Engineer: The target is a UPF0033 domain-containing protein: MTHHLQVLGYVCPFPVVEAEKAMANLAPGDELVIDFDCTQATESLPRWAMQHGYRVTAFEQTGDAQWRIRIQKAS

The starting antibody Fv, numbered sequentially along each chain, is: VH: QVQLVQSGAEVKKPGASVKVSCKAFGYTFTTYVIHWVRQAPGQGLEWVGWIDPEDDKTRYAQKFQGRVTMTRDTSISTAYMELSRLRSDDTAVYYCARLRFSFGYRFDSWGQGTMVTVSS VL: DIQMTQSPSSVSASVGDRVTIACQASQYIDSFLNWYQQRPGKAPQLLIYKASTLQSGVPSRFSGSGSGTDFTLTINSLQPEDFATYYCQQNDNFPWTFGGGTKLEIK

Predicted complex (target, then binder):
């Protein structure tokens, strides 16, 4: 199951804070797709994923200073 | 200029421990994760584990679990890897590497390597 | 664990040649594959990440392609400084694993 998290306009560190809240409600194997525009989150979101053993399945720039990352919850 | 400077070569006997240091220059040490990768003579590269210097979290490859400890001292921007109960097949060059996260994980800076020789 | 298989294990070529090195993953890794160059006696250096993105400062004669399980590194117009061993590395799942390497020898 894929959950979408819209955090455009959020300053760092709040994209990671919101991602953590959203991920807590997901089952193992579910994906979280995050749209964000805080430049520091291009480093902090995948760092957070790595620390928790979540799998980054996609990471792309979607606009001028806008990005999308797809993270799968580990079992 | 980003640079990782490692401690010098070590010669050890089987059963001993070794602690390799990796001092970071040219960036804020706590901003990036440090990975350790080793290379036996004439062989390929093998991932050992990582330490996040911001919060001291670690993850080790299962092969090294129980024998490796990664630590850091943020006051001197230095990461450490200690490997215990050494055996001859631990002979290798040990590298520290800085992990970049954005748009794909990658090791964008490597230490010069530390040769650890384990001989009976 | 994800096994990474490189071929060939070694290759000899002349300056100016085009060389292609293959890397195969034992399971789907999307594009989460990097290429490193290791010159003799030196640490590895990043060439390409995410299968095809050239690292800053790497000459444009290097290129990467592929996705899923099959990847290639191509060196167009081989130069003398390209004598090295090349490693692919997956970062899709822990433990991160490297290919066995391809030693490039210049005739």
């Amino acid at each position: 199951m894929t959950h979408h998290l819209q955090v455009l306009g959020y300053v760092c560190p709040f994209p990671v804070v919101e991602a953590e809240k959203a991920m807590a409600n997901l089952a193992p194997g579910d994906e979280l797709v995050i749209d964000f525009d805080c430049t520091q989150a291009t480093e902090s979101l995948p760092r957070w994923a790595m620390q928790h053993g979540y799998r980054v399945t996609a990471f792309e720039q979607t606009g001028d200073a806008q990005w999308r990352i797809r993270i799968q919850k580990a079992s | 200029q980003v640079q990782l400077v490692q401690s010098g070569a070590e010669v050890k006997k089987p059963g001993a421990s070794v602690k390799v240091s990796c001092k970071a220059f040219g960036y804020t040490f706590t901003t990036y994760v440090i990975h350790w990768v080793r290379q036996a003579p004439g062989q390929g590269l093998e991932w050992v584990g990582w330490i996040d210097p911001e919060d001291d979290k670690t993850r080790y490859a299962q092969k090294f679990q129980g024998r490796v400890t990664m630590t850091r001292d943020t006051s001197i921007s230095t990461a450490y890897m200690e490997l215990s109960r050494l055996r001859s097949d631990d002979t290798a060059v040990y590298y520290c590497a800085r992990l970049r996260f954005s748009f794909g994980y990658r090791f964008d800076s490597w230490g010069q390597g530390t040769m650890v020789t384990v001989s009976s | 664990d994800i096994q990474m298989t490189q071929s060939p294990s070694s290759v000899s070529a002349s300056v100016g040649d085009r060389v292609t090195i293959a890397c195969q993953a034992s399971q789907y890794i999307d594009s989460f594959l990097n290429w490193y160059q290791q010159r003799p006696g030196k640490a590895p250096q990043l060439l390409i990440y995410k299968a095809s993105t050239l690292q800053s400062g790497v000459p444009s004669r290097f290129s990467g392609s592929g996705s899923g399980t099959d990847f290639t590194l191509t060196i167009n117009s081989l130069q003398p400084e390209d004598f090295a061993t090349y490693y692919c590395q997956q970062n899709d799942n822990f433990p991160w694993t490297f290919g066995g390497g391809t030693k490039l020898e210049i005739k």

Analyst: All structures and outcomes here are computed predictions and may not reflect real binding.

Engineer: Weaker or stronger: the binder with heavy-chain arginine 100 to leucine and phenylalanine 101 to lysine?

Analyst: Far weaker, by prediction. Heavy-chain Arg100 forms a salt bridge with target Glu43, while heavy-chain Phe101 lies against target Glu43, Pro46, Arg47 and Met50. The variant cannot be placed reliably, but losing both the charge pair and the ring probably undermines the interface.

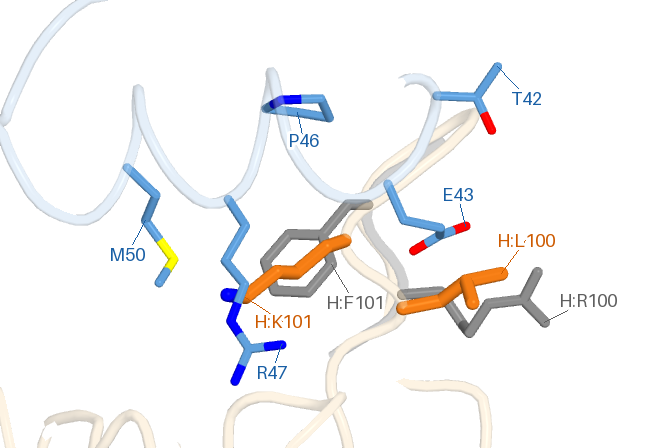
Heavy-chain arginine 100 to leucine and phenylalanine 101 to lysine, overlaid on the earlier pose, with old side chains gray, new ones orange and target Thr42, Glu43, Pro46, Arg47 and Met50 blue. These views use one predicted model apiece and draw its polar contacts as dashes; only those that persist from model to model count as bonds in the text.

Engineer: Is heavy-chain lysine 57 to tyrosine with light-chain lysine 50 to leucine a predicted improvement?

Analyst: No, a step backward. The tyrosine settles against target Gln51, which the lysine only grazes, but light-chain Leu50 loses a hydrogen bond to the target's Phe59 backbone. Neither mutation can be blamed alone.

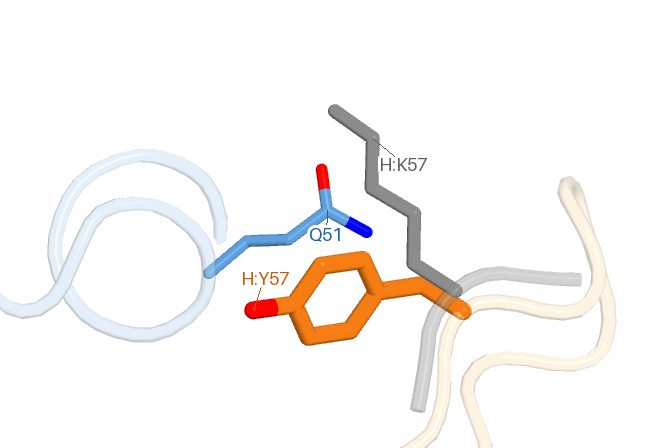
Heavy-chain lysine 57 to tyrosine, beside target Gln51.

Engineer: Does heavy-chain lysine 57 to glutamate strengthen or weaken the complex?

Analyst: It weakens the modelled complex. Both side chains merely brush target Gln51, so the contacts don't explain the cost of reversing this charge.

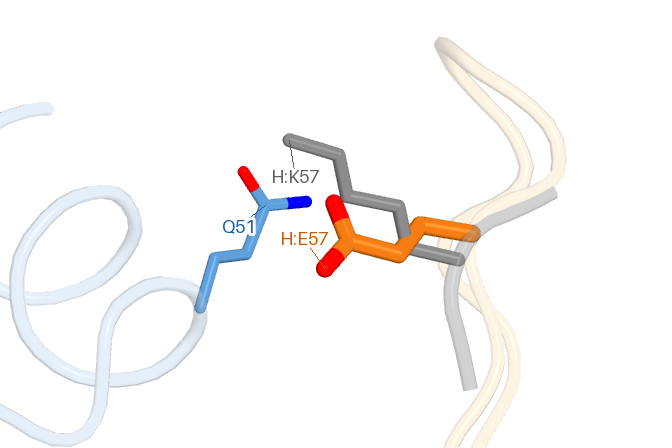
Heavy-chain lysine 57 to glutamate, beside target Gln51.

Engineer: True or false: heavy-chain tyrosine 105 to glycine would outperform the template, our best design so far.

Analyst: False, it is expected to underperform. The tyrosine hydrogen-bonds to the target's Pro46 backbone and covers target Pro46, Met50 and Val56. Glycine keeps none of this and may also loosen the loop.

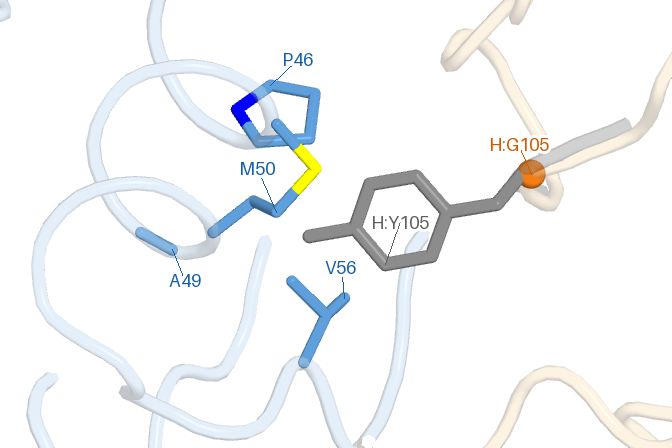
Heavy-chain tyrosine 105 to glycine, with target Pro46, Met50 and Val56.

Engineer: Do heavy-chain arginine 59 to leucine and phenylalanine 103 to valine improve or spoil predicted binding?

Analyst: They seem to do neither. The arginine has little contact to lose, and valine scarcely reaches target Phe59 and Trp67, where the ring rests. A new hydrogen bond from heavy-chain Lys57 to the target's Gln51 backbone may compensate. The starting design remains the template.

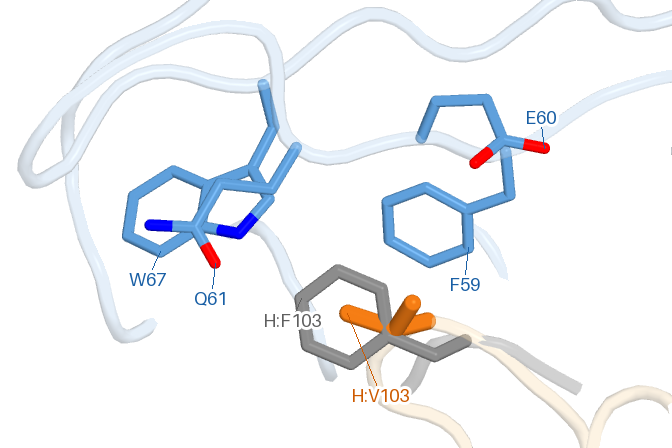
Heavy-chain phenylalanine 103 to valine, near target Phe59 and Trp67.

Engineer: Weaker or stronger: heavy-chain threonine 31 to tyrosine with phenylalanine 103 to histidine?

Analyst: Weaker, as modelled. Heavy-chain residue 31 keeps its backbone hydrogen bond to target Arg47. Histidine gains a hydrogen bond to target Trp67 but leaves target Phe59, possibly a poor trade on an aromatic patch, though the tyrosine may contribute.

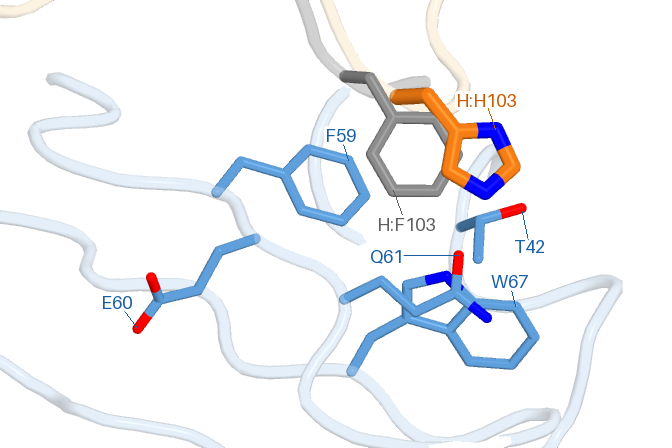
Heavy-chain phenylalanine 103 to histidine, near target Phe59 and Trp67.

Engineer: Is light-chain phenylalanine 32 to arginine predicted to improve on the template?

Analyst: Yes, an improvement, and it becomes the template. The ring rests on target Val56 and Thr57, whereas arginine lies along target Arg55 and hydrogen-bonds to the target's Val56 backbone, apparently outweighing the repulsion between like charges.

Elsewhere, heavy-chain Tyr32, heavy-chain Phe103 and light-chain Trp96 gain contact with target Glu43, Glu60 and Met50, respectively. Light-chain Lys50 loses its hydrogen bond, and heavy-chain Tyr105 leaves target Val56.

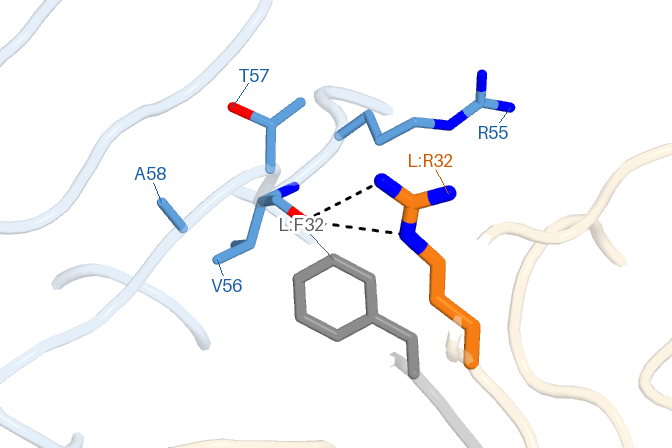
Light-chain phenylalanine 32 to arginine, with target Arg55, Val56 and Thr57.

Engineer: Do heavy-chain tyrosine 32 to asparagine and lysine 57 to phenylalanine strengthen or weaken the complex?

Analyst: They strengthen it in the prediction, and both join the template. Asparagine's small amide replaces simple packing against target Glu43 with a hydrogen bond, and phenylalanine offers target Gln51 a broad surface. Either could drive the gain, which comes despite heavy-chain Val33 leaving target Met50.

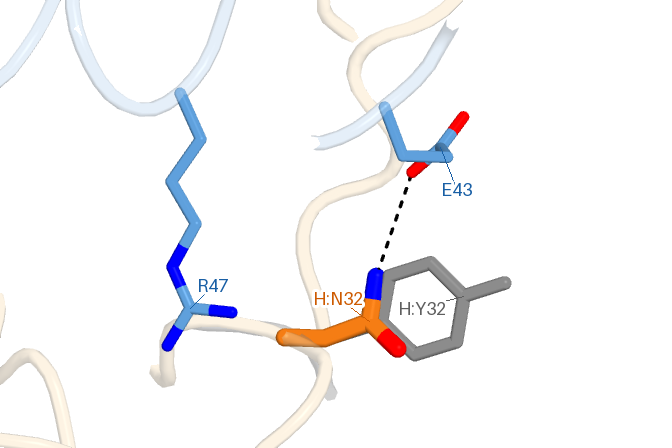
Heavy-chain tyrosine 32 to asparagine, with target Glu43 and Arg47.

Engineer: True or false: heavy-chain asparagine 32 to aspartate with serine 102 to alanine would outperform the template.

Analyst: False, it is predicted to underperform. Both original side chains hydrogen-bond to target Glu43. Alanine keeps only its backbone bond there, and aspartate brings a negative charge close, so the glutamate probably suffers both lost donors and repulsion.

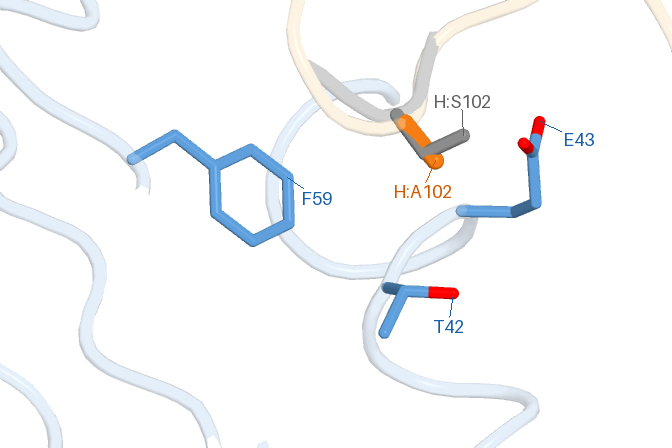
Heavy-chain serine 102 to alanine, with target Thr42 and Glu43.

Engineer: Do heavy-chain asparagine 32 to arginine and phenylalanine 103 to tyrosine improve or spoil binding?

Analyst: They tend to spoil predicted binding. Arginine trades a hydrogen bond for a salt bridge with target Glu43, and tyrosine adds a hydrogen bond to target Trp67 while losing target Glu60. These mostly attractive contacts don't explain the decline.

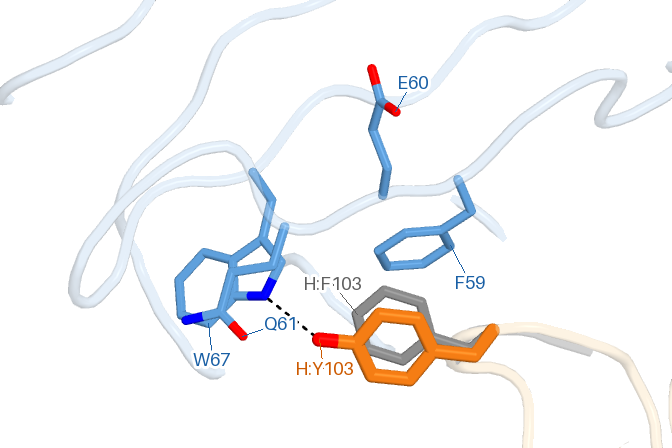
Heavy-chain phenylalanine 103 to tyrosine, near target Phe59, Glu60 and Trp67.

Engineer: Weaker or stronger: heavy-chain phenylalanine 57 to alanine with light-chain phenylalanine 94 to leucine?

Analyst: Much weaker, as computed. The smaller side chains give up the rings' packing on target Gln51 and Met50, respectively. Heavy-chain Asn32 and light-chain Arg32 also lose their hydrogen bonds, suggesting that the wider fit shifts.

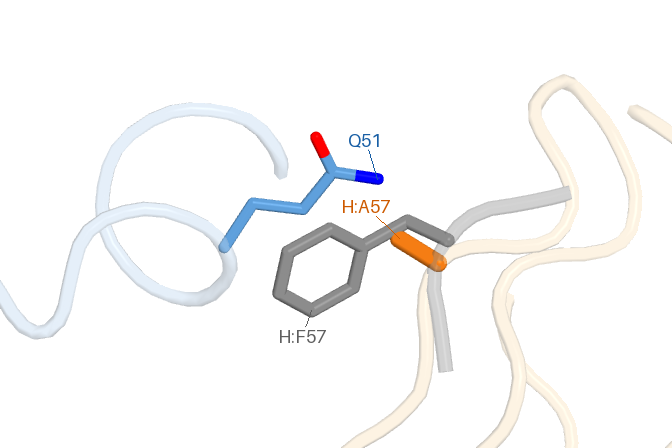
Heavy-chain phenylalanine 57 to alanine, beside target Gln51.

Engineer: Is heavy-chain threonine 31 to arginine with aspartate 52 to asparagine a predicted improvement?

Analyst: No, roughly equal, so the template stands. Asparagine keeps the hydrogen bond to target Gln51 but forfeits the salt bridge to target Arg47. The new arginine retains the backbone bond to target Arg47 and reaches target Gln40, perhaps offsetting that loss.

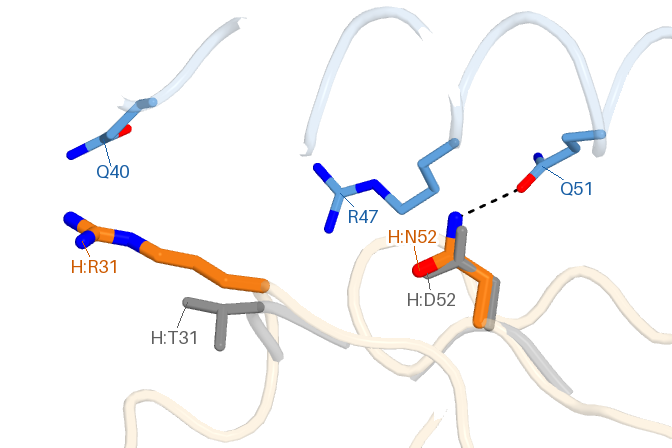
Heavy-chain threonine 31 to arginine and aspartate 52 to asparagine, with target Gln40, Arg47 and Gln51.

Engineer: Do heavy-chain asparagine 32 to tyrosine and light-chain arginine 32 to phenylalanine strengthen or weaken the complex?

Analyst: They greatly weaken the modelled complex. These reversions remove hydrogen bonds to target Glu43 and the target's Val56 backbone. The tyrosine makes only glancing contact, and the phenylalanine's return to target Val56 and Thr57 apparently cannot compensate.

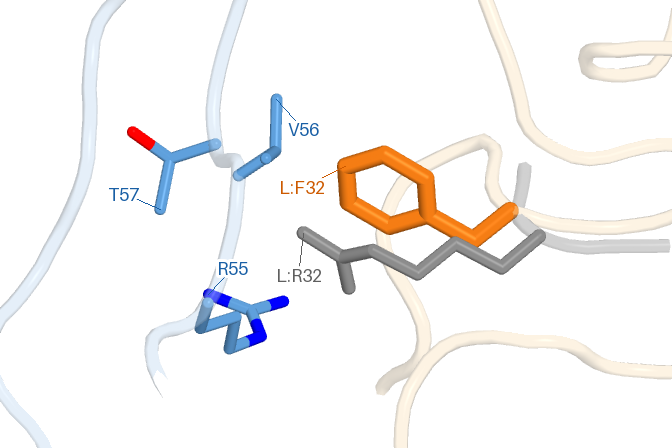
Light-chain arginine 32 to phenylalanine, with target Arg55, Val56 and Thr57.

Engineer: True or false: heavy-chain aspartate 52 to glycine with light-chain tryptophan 96 to phenylalanine would outperform the template.

Analyst: False, it is expected to fall far short. The aspartate holds target Arg47 and Gln51, and the tryptophan touches target Met50. Glycine cannot supply those polar bonds and the smaller ring may not reach, but without a dependable pose this remains inference.

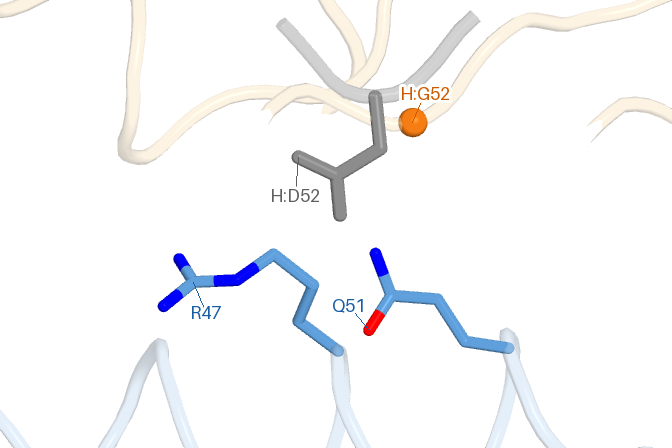
Heavy-chain aspartate 52 to glycine, with target Arg47 and Gln51.

Engineer: Do light-chain arginine 32 to phenylalanine and phenylalanine 94 to leucine improve or spoil binding?

Analyst: They spoil predicted binding badly. The hydrogen bond to the target's Val56 backbone disappears, as does heavy-chain Asn32's to target Glu43. Target Met50 loses light-chain residue 94 and heavy-chain Phe101, and its new contact with heavy-chain His35 seems a poor substitute.

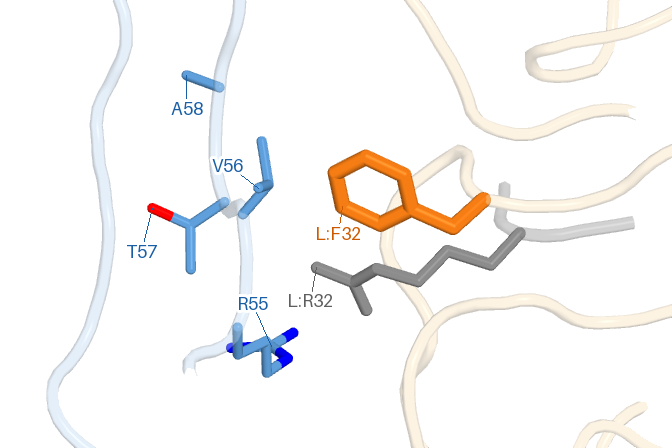
Light-chain arginine 32 to phenylalanine, beside target Arg55 through Ala58.

Engineer: Weaker or stronger: light-chain arginine 32 to phenylalanine alone?

Analyst: Weaker, by prediction. The ring regains target Val56 and Thr57 but loses the backbone bond and the packing along target Arg55, while heavy-chain Asn32 releases target Glu43. Both paired designs with this reversion fare worse still, suggesting that heavy-chain Asn32 and light-chain Phe94 each matter too.

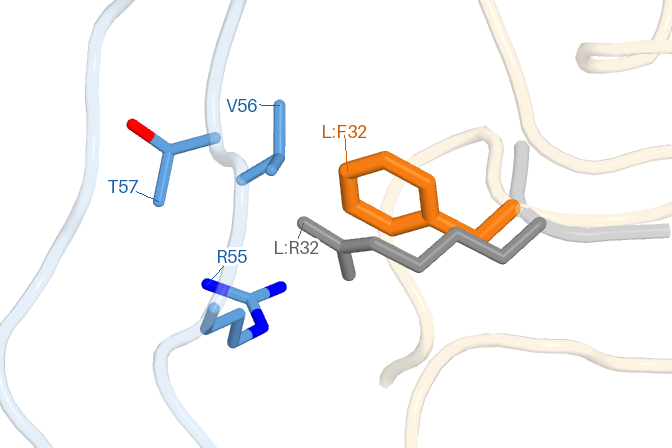
Light-chain arginine 32 to phenylalanine, near target Arg55, Val56 and Thr57.

Engineer: Which design is best overall?

Analyst: The one combining light-chain phenylalanine 32 to arginine with heavy-chain tyrosine 32 to asparagine and lysine 57 to phenylalanine. It has a confidently modelled interface and is predicted to bind far better than the start: VH: QVQLVQSGAEVKKPGASVKVSCKAFGYTFTTNVIHWVRQAPGQGLEWVGWIDPEDDFTRYAQKFQGRVTMTRDTSISTAYMELSRLRSDDTAVYYCARLRFSFGYRFDSWGQGTMVTVSS VL: DIQMTQSPSSVSASVGDRVTIACQASQYIDSRLNWYQQRPGKAPQLLIYKASTLQSGVPSRFSGSGSGTDFTLTINSLQPEDFATYYCQQNDNFPWTFGGGTKLEIK

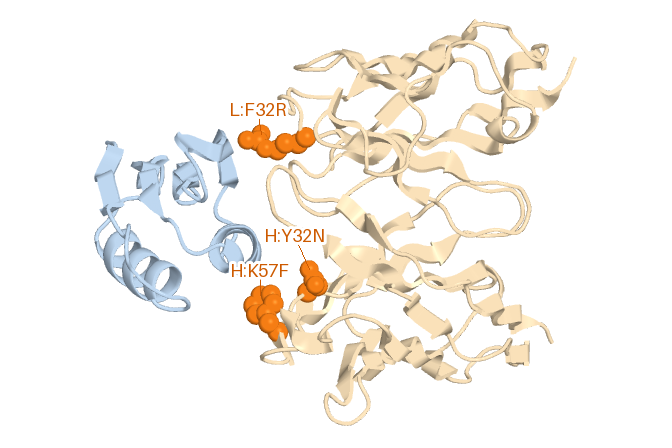
The final complex, with the target pale blue, the binder pale orange and mutated side chains as orange spheres.

Engineer: What does this target want from a binder?

Analyst: The predictions favor hydrogen-bond donors around target Glu43, namely heavy-chain Asn32, Arg100 and Ser102, and a long donor, light-chain Arg32, reaching the target's Val56 backbone. They favor aromatic cover over target Pro46, Met50 and Gln51, from heavy-chain Phe57, Phe101 and Tyr105 and light-chain Phe94 and Trp96, plus a polar heavy-chain residue 52 facing target Gln51. Much of this rests on paired mutations.

They argue against shrinking those rings or putting acids at heavy-chain 32 or 57. At heavy-chain 103, nonpolar valine appears tolerated in place of phenylalanine, while both designs with polar rings lose ground, so an extra hydrogen bond does not guarantee better predicted binding.